A binder at this site on Peptidase E from Bacteroidota faces a mixed chemical problem. The surface is mostly β-strand, with isoleucines and aromatic rings lying among glutamates and aspartates, so a nanobody has to cover greasy side chains while accommodating the negative charges beside them. All structures and effects on binding described here come from a prediction model, and none has been measured in a laboratory.

Target sequence: MKKSFLLGFILLLVFQANAHKFYTSITDINYNSNSNSLEIIMKFFIDDFELAIKEKYNQPISLSLDESDSLVEAYLDSGFKIFSKKKEYKSTYIGKEADKDYLWVYIEILNFKPKEENYIENKLLTEVFEDQTHQINFDFNSSMKTFTLSKGSPKAYLDIN

Starting nanobody: QVQLVESGGGSVQAGGSLRLSCAASGVTRFILRMGWFRQAPGKQREFVAAIRWQGGSTYYADSVKGRFTITRDNAKNTMYLQMDSLKPEDTAVYYCNAQRLTRLRGVADYWGQGTQVTVSS

Co-folded model of the target and the binder:
Amino acid sequence: MKKSFLLGFILLLVFQANAHKFYTSITDINYNSNSNSLEIIMKFFIDDFELAIKEKYNQPISLSLDESDSLVEAYLDSGFKIFSKKKEYKSTYIGKEADKDYLWVYIEILNFKPKEENYIENKLLTEVFEDQTHQINFDFNSSMKTFTLSKGSPKAYLDIN
Amino acid sequence: QVQLVESGGGSVQAGGSLRLSCAASGVTRFILRMGWFRQAPGKQREFVAAIRWQGGSTYYADSVKGRFTITRDNAKNTMYLQMDSLKPEDTAVYYCNAQRLTRLRGVADYWGQGTQVTVSS
């Protein structure tokens, strides 16, 4: 009786862990030539993002109900970066919105220097999910380029040519 | 500063259809949602429909469910309201609303000038 109940409980946990096996985020980056800024919108599975914050900060949160901007900002700063050569741009966390199964995150980078050698690094969620990927859609003056980042390949150039 | 311009209002007979448009211009980055509100003479402004800019989730007042359809075109920063099976009680000035996320985690509301919809029996 006890062993059969425990086995059933373990099977339920395994099925819940497999509820979504697509460990992919989408990041849209738009260059605004009028303000010389990057406008960044990121889309995550909300439960994946909640797990990452729980694991990193020992703080369980509910992003669908909670206004925990400081933990979200700290986590973003730890794993999402854009550089000019060796110098990291300052990312400004603008806000977030939860809708259904997704978390939408809004970030801005000011004083972007398009003539320099720029690159993106995204390590978010890769400490929790080995198969995590990040699709980056970079729109520079109507020239769209797409990159895929992963734990083993977390960096890409933001090529404007 | 977001500017909102409504169009497509007019007069129709009951059972008819109209399509409203709202175009957003100016500082349009990080619009969270757009929506329609309406106000009949002597009444309070009431919610009609809204659409989340990311993901496209829609919301409707009970009085318009099944008759009105809200859609968006993100490339044009334009929202639409298809109004079918119109009733005299739908007569009102229809206002476009946009909510935009500003720096420091603020939300700003913007309103259009309104467009008149008149439904005659």

Residues are numbered sequentially along each chain, without an antibody numbering scheme. At the outset, the nanobody's CDR1 lies against the target's Glu39, Ile41, Ile94 and Tyr106. CDR2 reaches toward target Glu97, Asp99 and Trp104, while CDR3 covers Ile94 and Gly95 and extends arginines toward the acids on either side.

The first trial combines Arg33Leu in CDR1 with Arg103Phe and Arg105Leu in CDR3. These arginines form salt bridges with target Glu97, Glu108 and Glu73, respectively, and Arg105 also rests on Asp69 and Tyr93. The calculation strongly disfavors the variant and finds no reliable placement for it. Replacing three positive charges with hydrophobic groups probably suits this acidic surface poorly, although the individual costs cannot be separated.

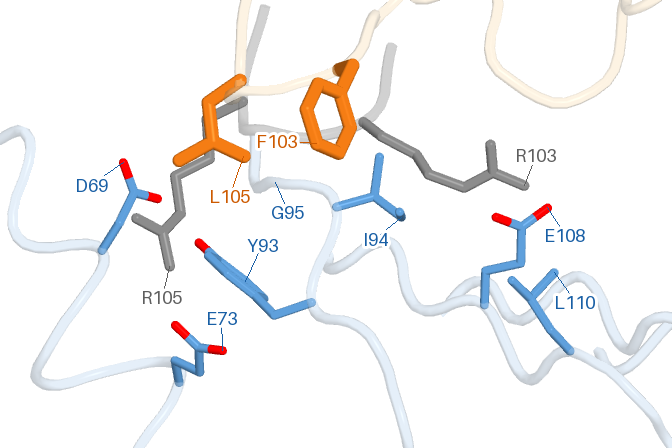
Arg105Leu and Arg103Phe are laid onto the earlier pose near target Glu73, Tyr93 and Glu108, with old side chains in gray, new ones in orange and target residues in blue. Each close-up shows one of several predicted models, with close polar atoms joined by dashes; the discussion ignores those that don't recur across predictions.

Ser57His, again on the starting design, replaces a CDR2 serine that hydrogen bonds to target Asp99. It comes out behind in the prediction. The nanobody docks differently, and the histidine makes no lasting contact. A ring may be unable to reproduce the close approach of a small hydroxyl.

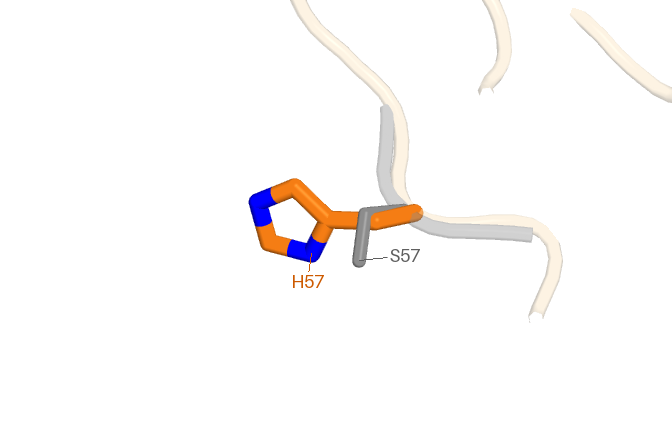
Ser57His is shown with the old binder laid onto the new pose and no target residue near enough to draw.

The next trial pairs Arg52Tyr with Thr102Phe. In CDR2, Arg52 lies against target Glu97 and Asp99 and forms salt bridges with both, while Thr102 in CDR3 only grazes target Ile94. The pair falls far behind, with no dependable pose. Losing a charge that serves two acids is a plausible cause, but the bulk of the phenylalanine could also contribute.

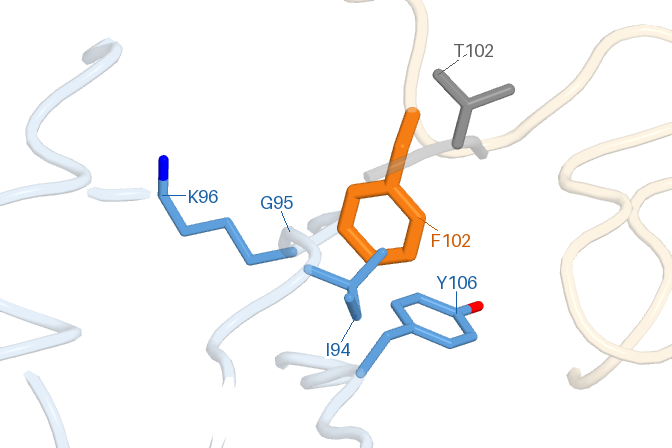
Thr102Phe is laid onto the earlier pose beside target Ile94, Gly95, Lys96 and Tyr106.

Arg33Gly, Gln54Lys and Leu104Gly then enter together. The nanobody's Arg33 pairs with target Glu97, its Gln54 lies against target Ile41 and Trp104, and its Leu104 has no regular partner. The calculation favors this combination, and all three swaps are carried forward. Lys54 keeps the glutamine's contacts, while neither new glycine engages the target. The backbone of binder Gly55 gains a hydrogen bond to target Lys100, and binder Arg52 loses its bridge to Asp99. Lysine's long aliphatic stem may suit the hydrophobic patch, or the glycines may let the loops settle. No single swap can take the credit, but the Arg33 bridge is evidently dispensable here.

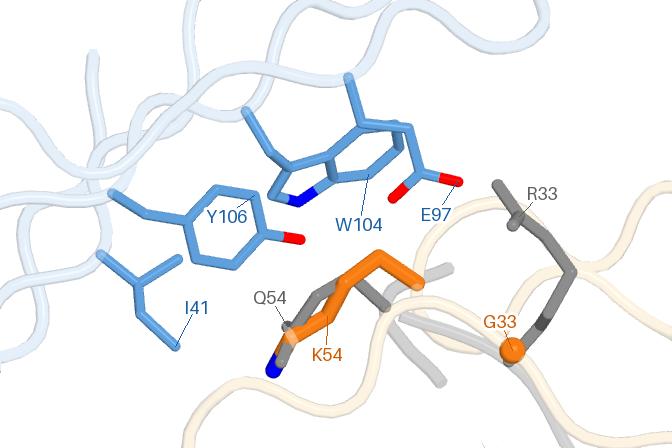
Gln54Lys and Arg33Gly are shown with target Ile41, Glu97, Trp104 and Tyr106.

On this new background, Leu32Glu changes a CDR1 leucine that sits against target Glu97 and Tyr106. The variant comes out far behind, and the model cannot place it with confidence. The likely reason is that a carboxylate both spoils the nonpolar contact with the ring and repels the neighboring glutamate.

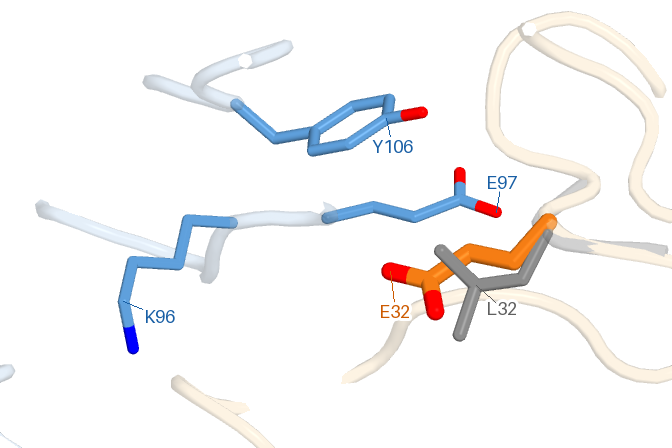
Leu32Glu is laid onto the earlier pose near target Lys96, Glu97 and Tyr106.

Arg29Tyr alters another CDR1 residue, which rests on target Asn30 and Glu39. The prediction is essentially level with the best design so far, and the swap is not kept. Tyrosine preserves both contacts and adds target Ile41, but binder Arg105 loses its hold on Glu73 and Tyr93. Position 29 seems able to do its job by covering surface, without needing a charge.

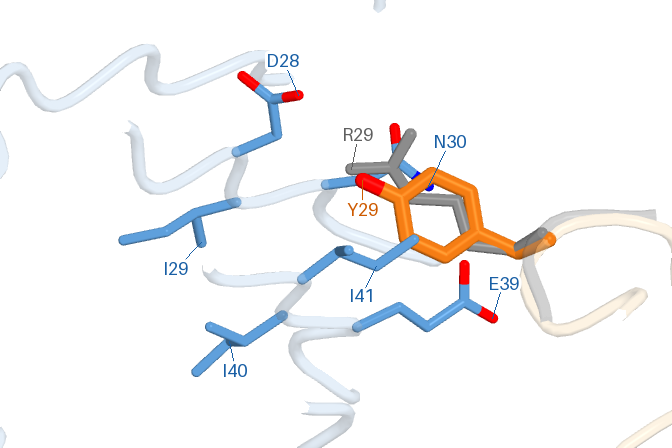
Arg29Tyr is shown with target Asn30, Glu39 and Ile41.

Arg105Ser shortens the CDR3 side chain that touches target Asp69 and Tyr93 and bridges to Glu73. The calculation has no real preference, so arginine stays. Ser105 forms a main-chain hydrogen bond with the backbone of target Ile94, and binder Arg103 also comes to rest on that isoleucine, while binder Lys54 leaves Ile41. The new contacts may offset the lost ones, or the outlying salt bridge may simply be worth little.

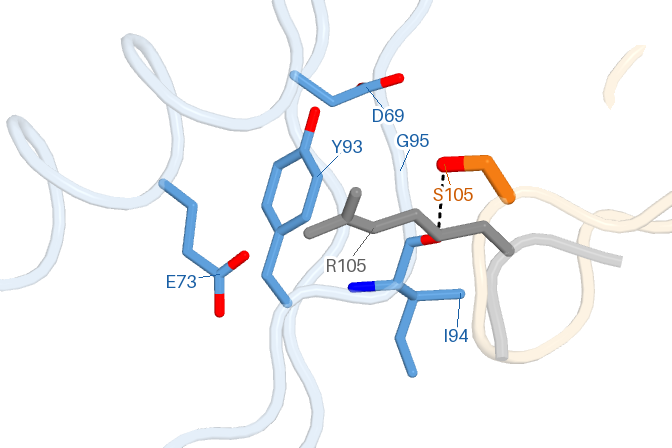
Arg105Ser is shown with target Asp69, Glu73, Tyr93 and Ile94.

Lys54Asn replaces the CDR2 lysine lying across target Ile41 and Trp104, and it is disfavored by the calculation. Asparagine keeps Trp104 and hydrogen bonds to target Tyr106, and binder Arg29 adds a hydrogen bond to Asn30. The shorter side chain no longer reaches Ile41, however, which suggests that these polar gains cannot make up for lost reach or charge.

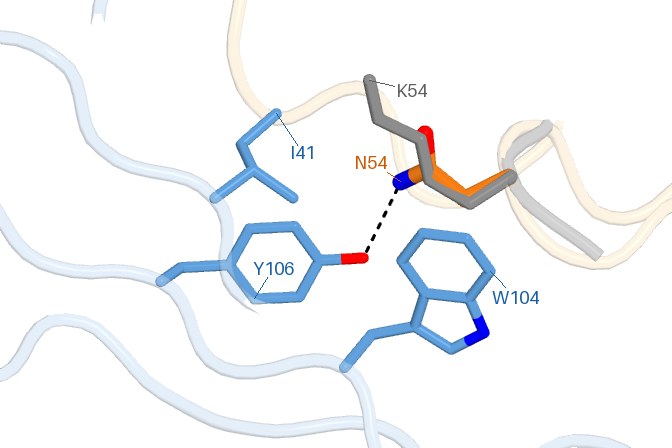
Lys54Asn is shown with target Ile41, Trp104 and Tyr106, the old binder laid onto the new pose.

Lys54Val puts a small, branched hydrocarbon in place of the same lysine and its contacts with target Ile41 and Trp104. This variant trails by a wide margin. Valine touches only Trp104, while binder Leu32 loses Glu97 and binder Gly55 loses its bond to Lys100. New contacts from the CDR3 arginines to target Leu110 and Asp69 do not compensate. Both short replacements miss Ile41, so length, perhaps helped by positive charge, appears to matter more than hydrophobicity alone.

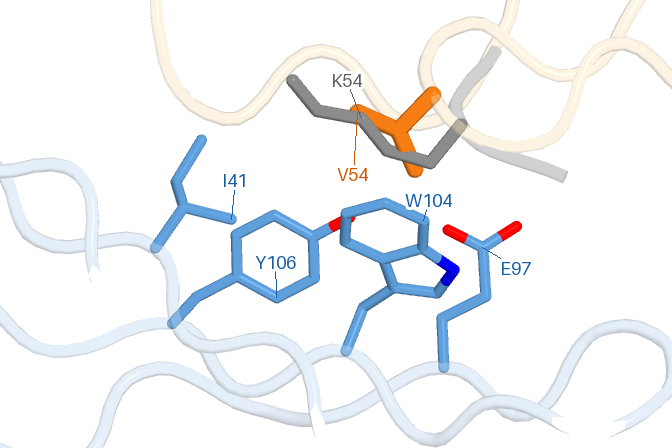
Lys54Val is shown with target Ile41, Glu97, Trp104 and Tyr106.

Leu32Ala, Gly56Ile and Arg105Tyr together change all three loops. Binder Leu32 contacts target Glu97 and Tyr106, Gly56 skims Asp99 and Lys100, and Arg105 meets Asp69, Tyr93 and Glu73. The result is heavily disfavored. In a shifted pose, Ile56 lies against target Lys100 and makes a backbone hydrogen bond with Asp99, and Tyr105 keeps the arginine's partners, now hydrogen bonding to Glu73. Ala32, though, gives up Tyr106 and only brushes Glu97. The binder also loses three other contacts: Lys54 with Ile41, Gly55 with Lys100 and Leu101 with Ile94. Weaker central packing may outweigh the gains at the edge, though no swap is isolated.

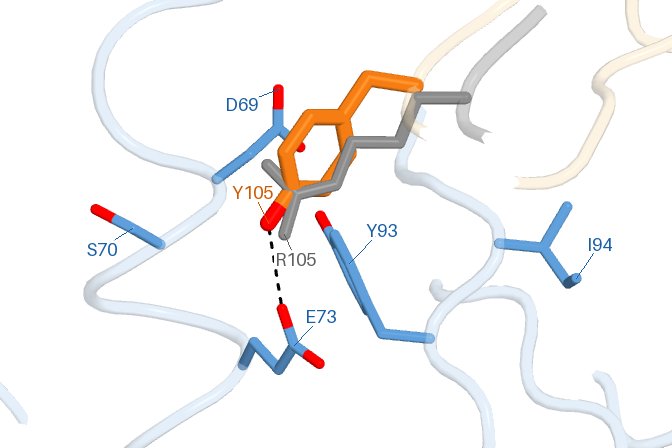
Arg105Tyr is shown with target Asp69, Glu73, Tyr93 and Ile94.

Leu32Ile moves just a methyl branch in the side chain touching target Glu97 and Tyr106. It comes out ahead and joins the best design so far. Isoleucine keeps the same partners, and binder Leu101 actually loses Ile94, so the contacts do not explain the gain. Branching nearer the backbone might steady the loop or fit the ring more closely.

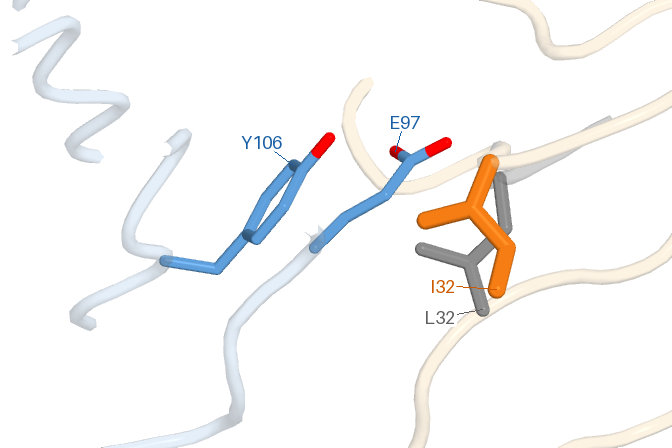
Leu32Ile is shown with target Glu97 and Tyr106.

Val27Thr and Gly55Ser follow as a pair. Val27 in CDR1 has no consistent target contact, and Gly55 in CDR2 hydrogen bonds through its backbone to target Lys100. The prediction favors the pair, and both swaps are retained. Thr27 remains uninvolved, whereas Ser55 hydrogen bonds to target Asp99 and nestles against it and Trp104. Binder Arg52 regains its bridge to Asp99. In exchange, binder Arg29 loses a salt bridge to Glu39, Ile32 leaves Glu97, and Ser57 drops a backbone hydrogen bond to Asp99. The added hydroxyl beside the aspartate is the more obvious explanation, but it is never tested alone.

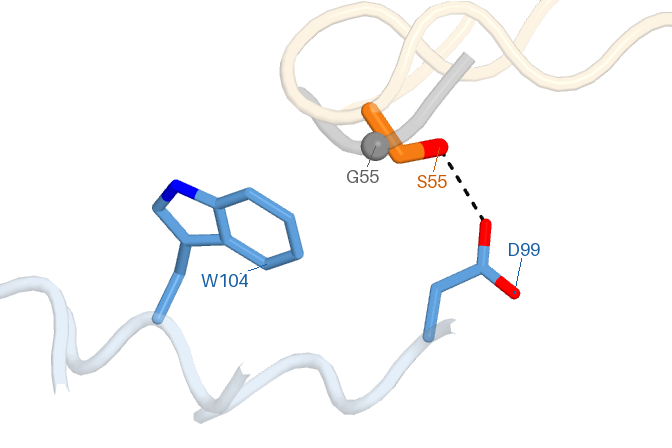
Gly55Ser is shown with target Asp99 and Trp104.

Another trial combines Arg29Pro, Phe30Leu and Tyr59Asp. Binder Arg29 touches target Asn30 and Glu39, Phe30 spans Glu39, Ile41, Ile94 and Tyr106, and Tyr59 in CDR2 has no stable contact. The calculation puts this design far behind. Pro29 trades Glu39 for Ile41, Leu30 loses both isoleucines, and Asp59 stays out of contact. Binder Lys54 picks up Tyr106, while Leu101 loses Gly95. Shrinking the central phenylalanine is a likely cost, although proline's rigidity and the extra negative charge could also hurt.

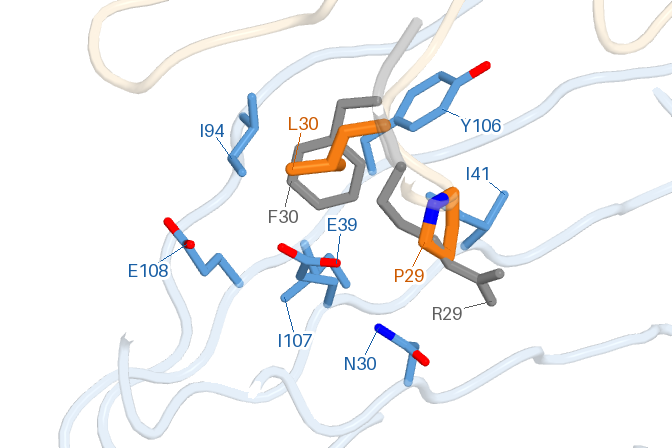
Phe30Leu and Arg29Pro are shown with target Asn30, Glu39, Ile41, Ile94 and Tyr106.

Arg29Pro is also tried with Ile32Leu and Arg103Gly. Here binder Arg29 rests on target Asn30 and Glu39, Ile32 on Tyr106, and Arg103 on Leu110 while bridging to Glu108. The set is strongly disfavored. Pro29 retains only Glu39, Leu32 touches Glu97 and Tyr106, and Gly103 makes only glancing contact with Ile94. Leucine at 32 undoes an earlier gain, but losing the Glu108 bridge or constraining CDR1 with proline may account for more of the drop.

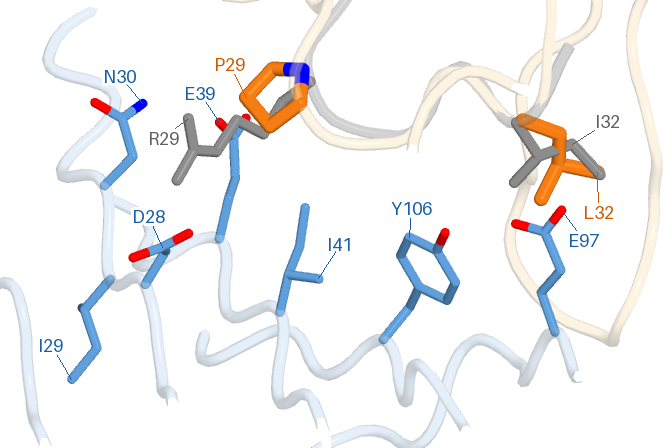
Arg29Pro and Ile32Leu are shown with target Asn30, Glu39, Glu97 and Tyr106.

Phe30Tyr, Ser57Thr and Leu101Ile make a chemically conservative set. Binder Phe30 covers target Glu39, Ile41, Ile94 and Tyr106, Ser57 hydrogen bonds to Asp99, and CDR3's Leu101 lies on Ile94, Gly95 and Tyr106. The variant lands far behind in the prediction. Tyr30 and Ile101 keep those contacts, and the tyrosine adds a hydrogen bond to the backbone of target Ile107. Thr57 loses the serine's bond and merely skirts Asp99 and Lys100. Binder Arg29 recovers its Glu39 bridge, while Arg103 leaves Leu110. The lost hydrogen bond echoes Ser57His, but the contacts hardly explain so large a fall, and subtle crowding may be involved.

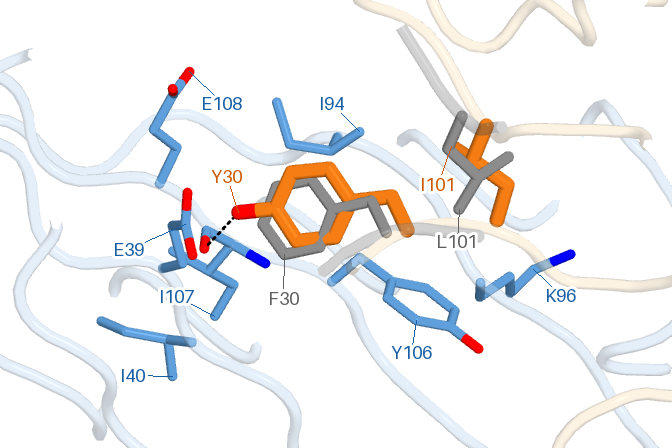
Phe30Tyr and Leu101Ile are shown with target Glu39, Ile94, Tyr106 and Ile107.

The best design overall carries Val27Thr, Leu32Ile, Arg33Gly, Gln54Lys, Gly55Ser and Leu104Gly. It comes out far ahead of the start, with a confidently predicted interface.

Final nanobody: QVQLVESGGGSVQAGGSLRLSCAASGTTRFIIGMGWFRQAPGKQREFVAAIRWKSGSTYYADSVKGRFTITRDNAKNTMYLQMDSLKPEDTAVYYCNAQRLTRGRGVADYWGQGTQVTVSS

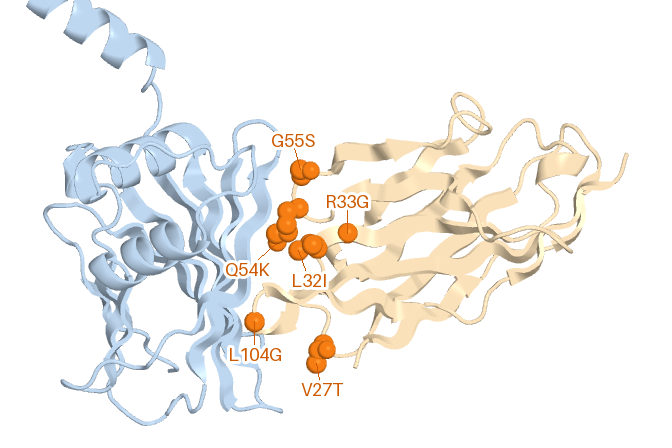
The final complex is shown with the target in pale blue, the binder in pale orange and the side chains that differ from the start as orange spheres.

For this target, the predictions favor a hydrophobic center flanked by positive charges and small hydrogen bond donors. The nanobody's Phe30, Ile32 and Leu101 cover the patch formed by target Ile41, Ile94 and Tyr106, with isoleucine preferred over leucine at 32. Binder position 54 does best with a long side chain such as lysine, reaching both target Ile41 and Trp104. Around target Asp99, the favored arrangement is binder serines at 55 and 57 together with Arg52, which also bridges to Glu97. Binder Arg103 pairs with target Glu108 on the other flank. The case for residues 30, 52, 55, 101 and 103 rests on contacts and combined swaps, so it is less certain. Binder positions 29 and 105 are more forgiving, accepting tyrosine and serine, respectively. The predictions argue against an acid at 32, a short side chain at 54, added bulk at 57 and stripping several arginines at once, and they give reason for caution with proline at 29.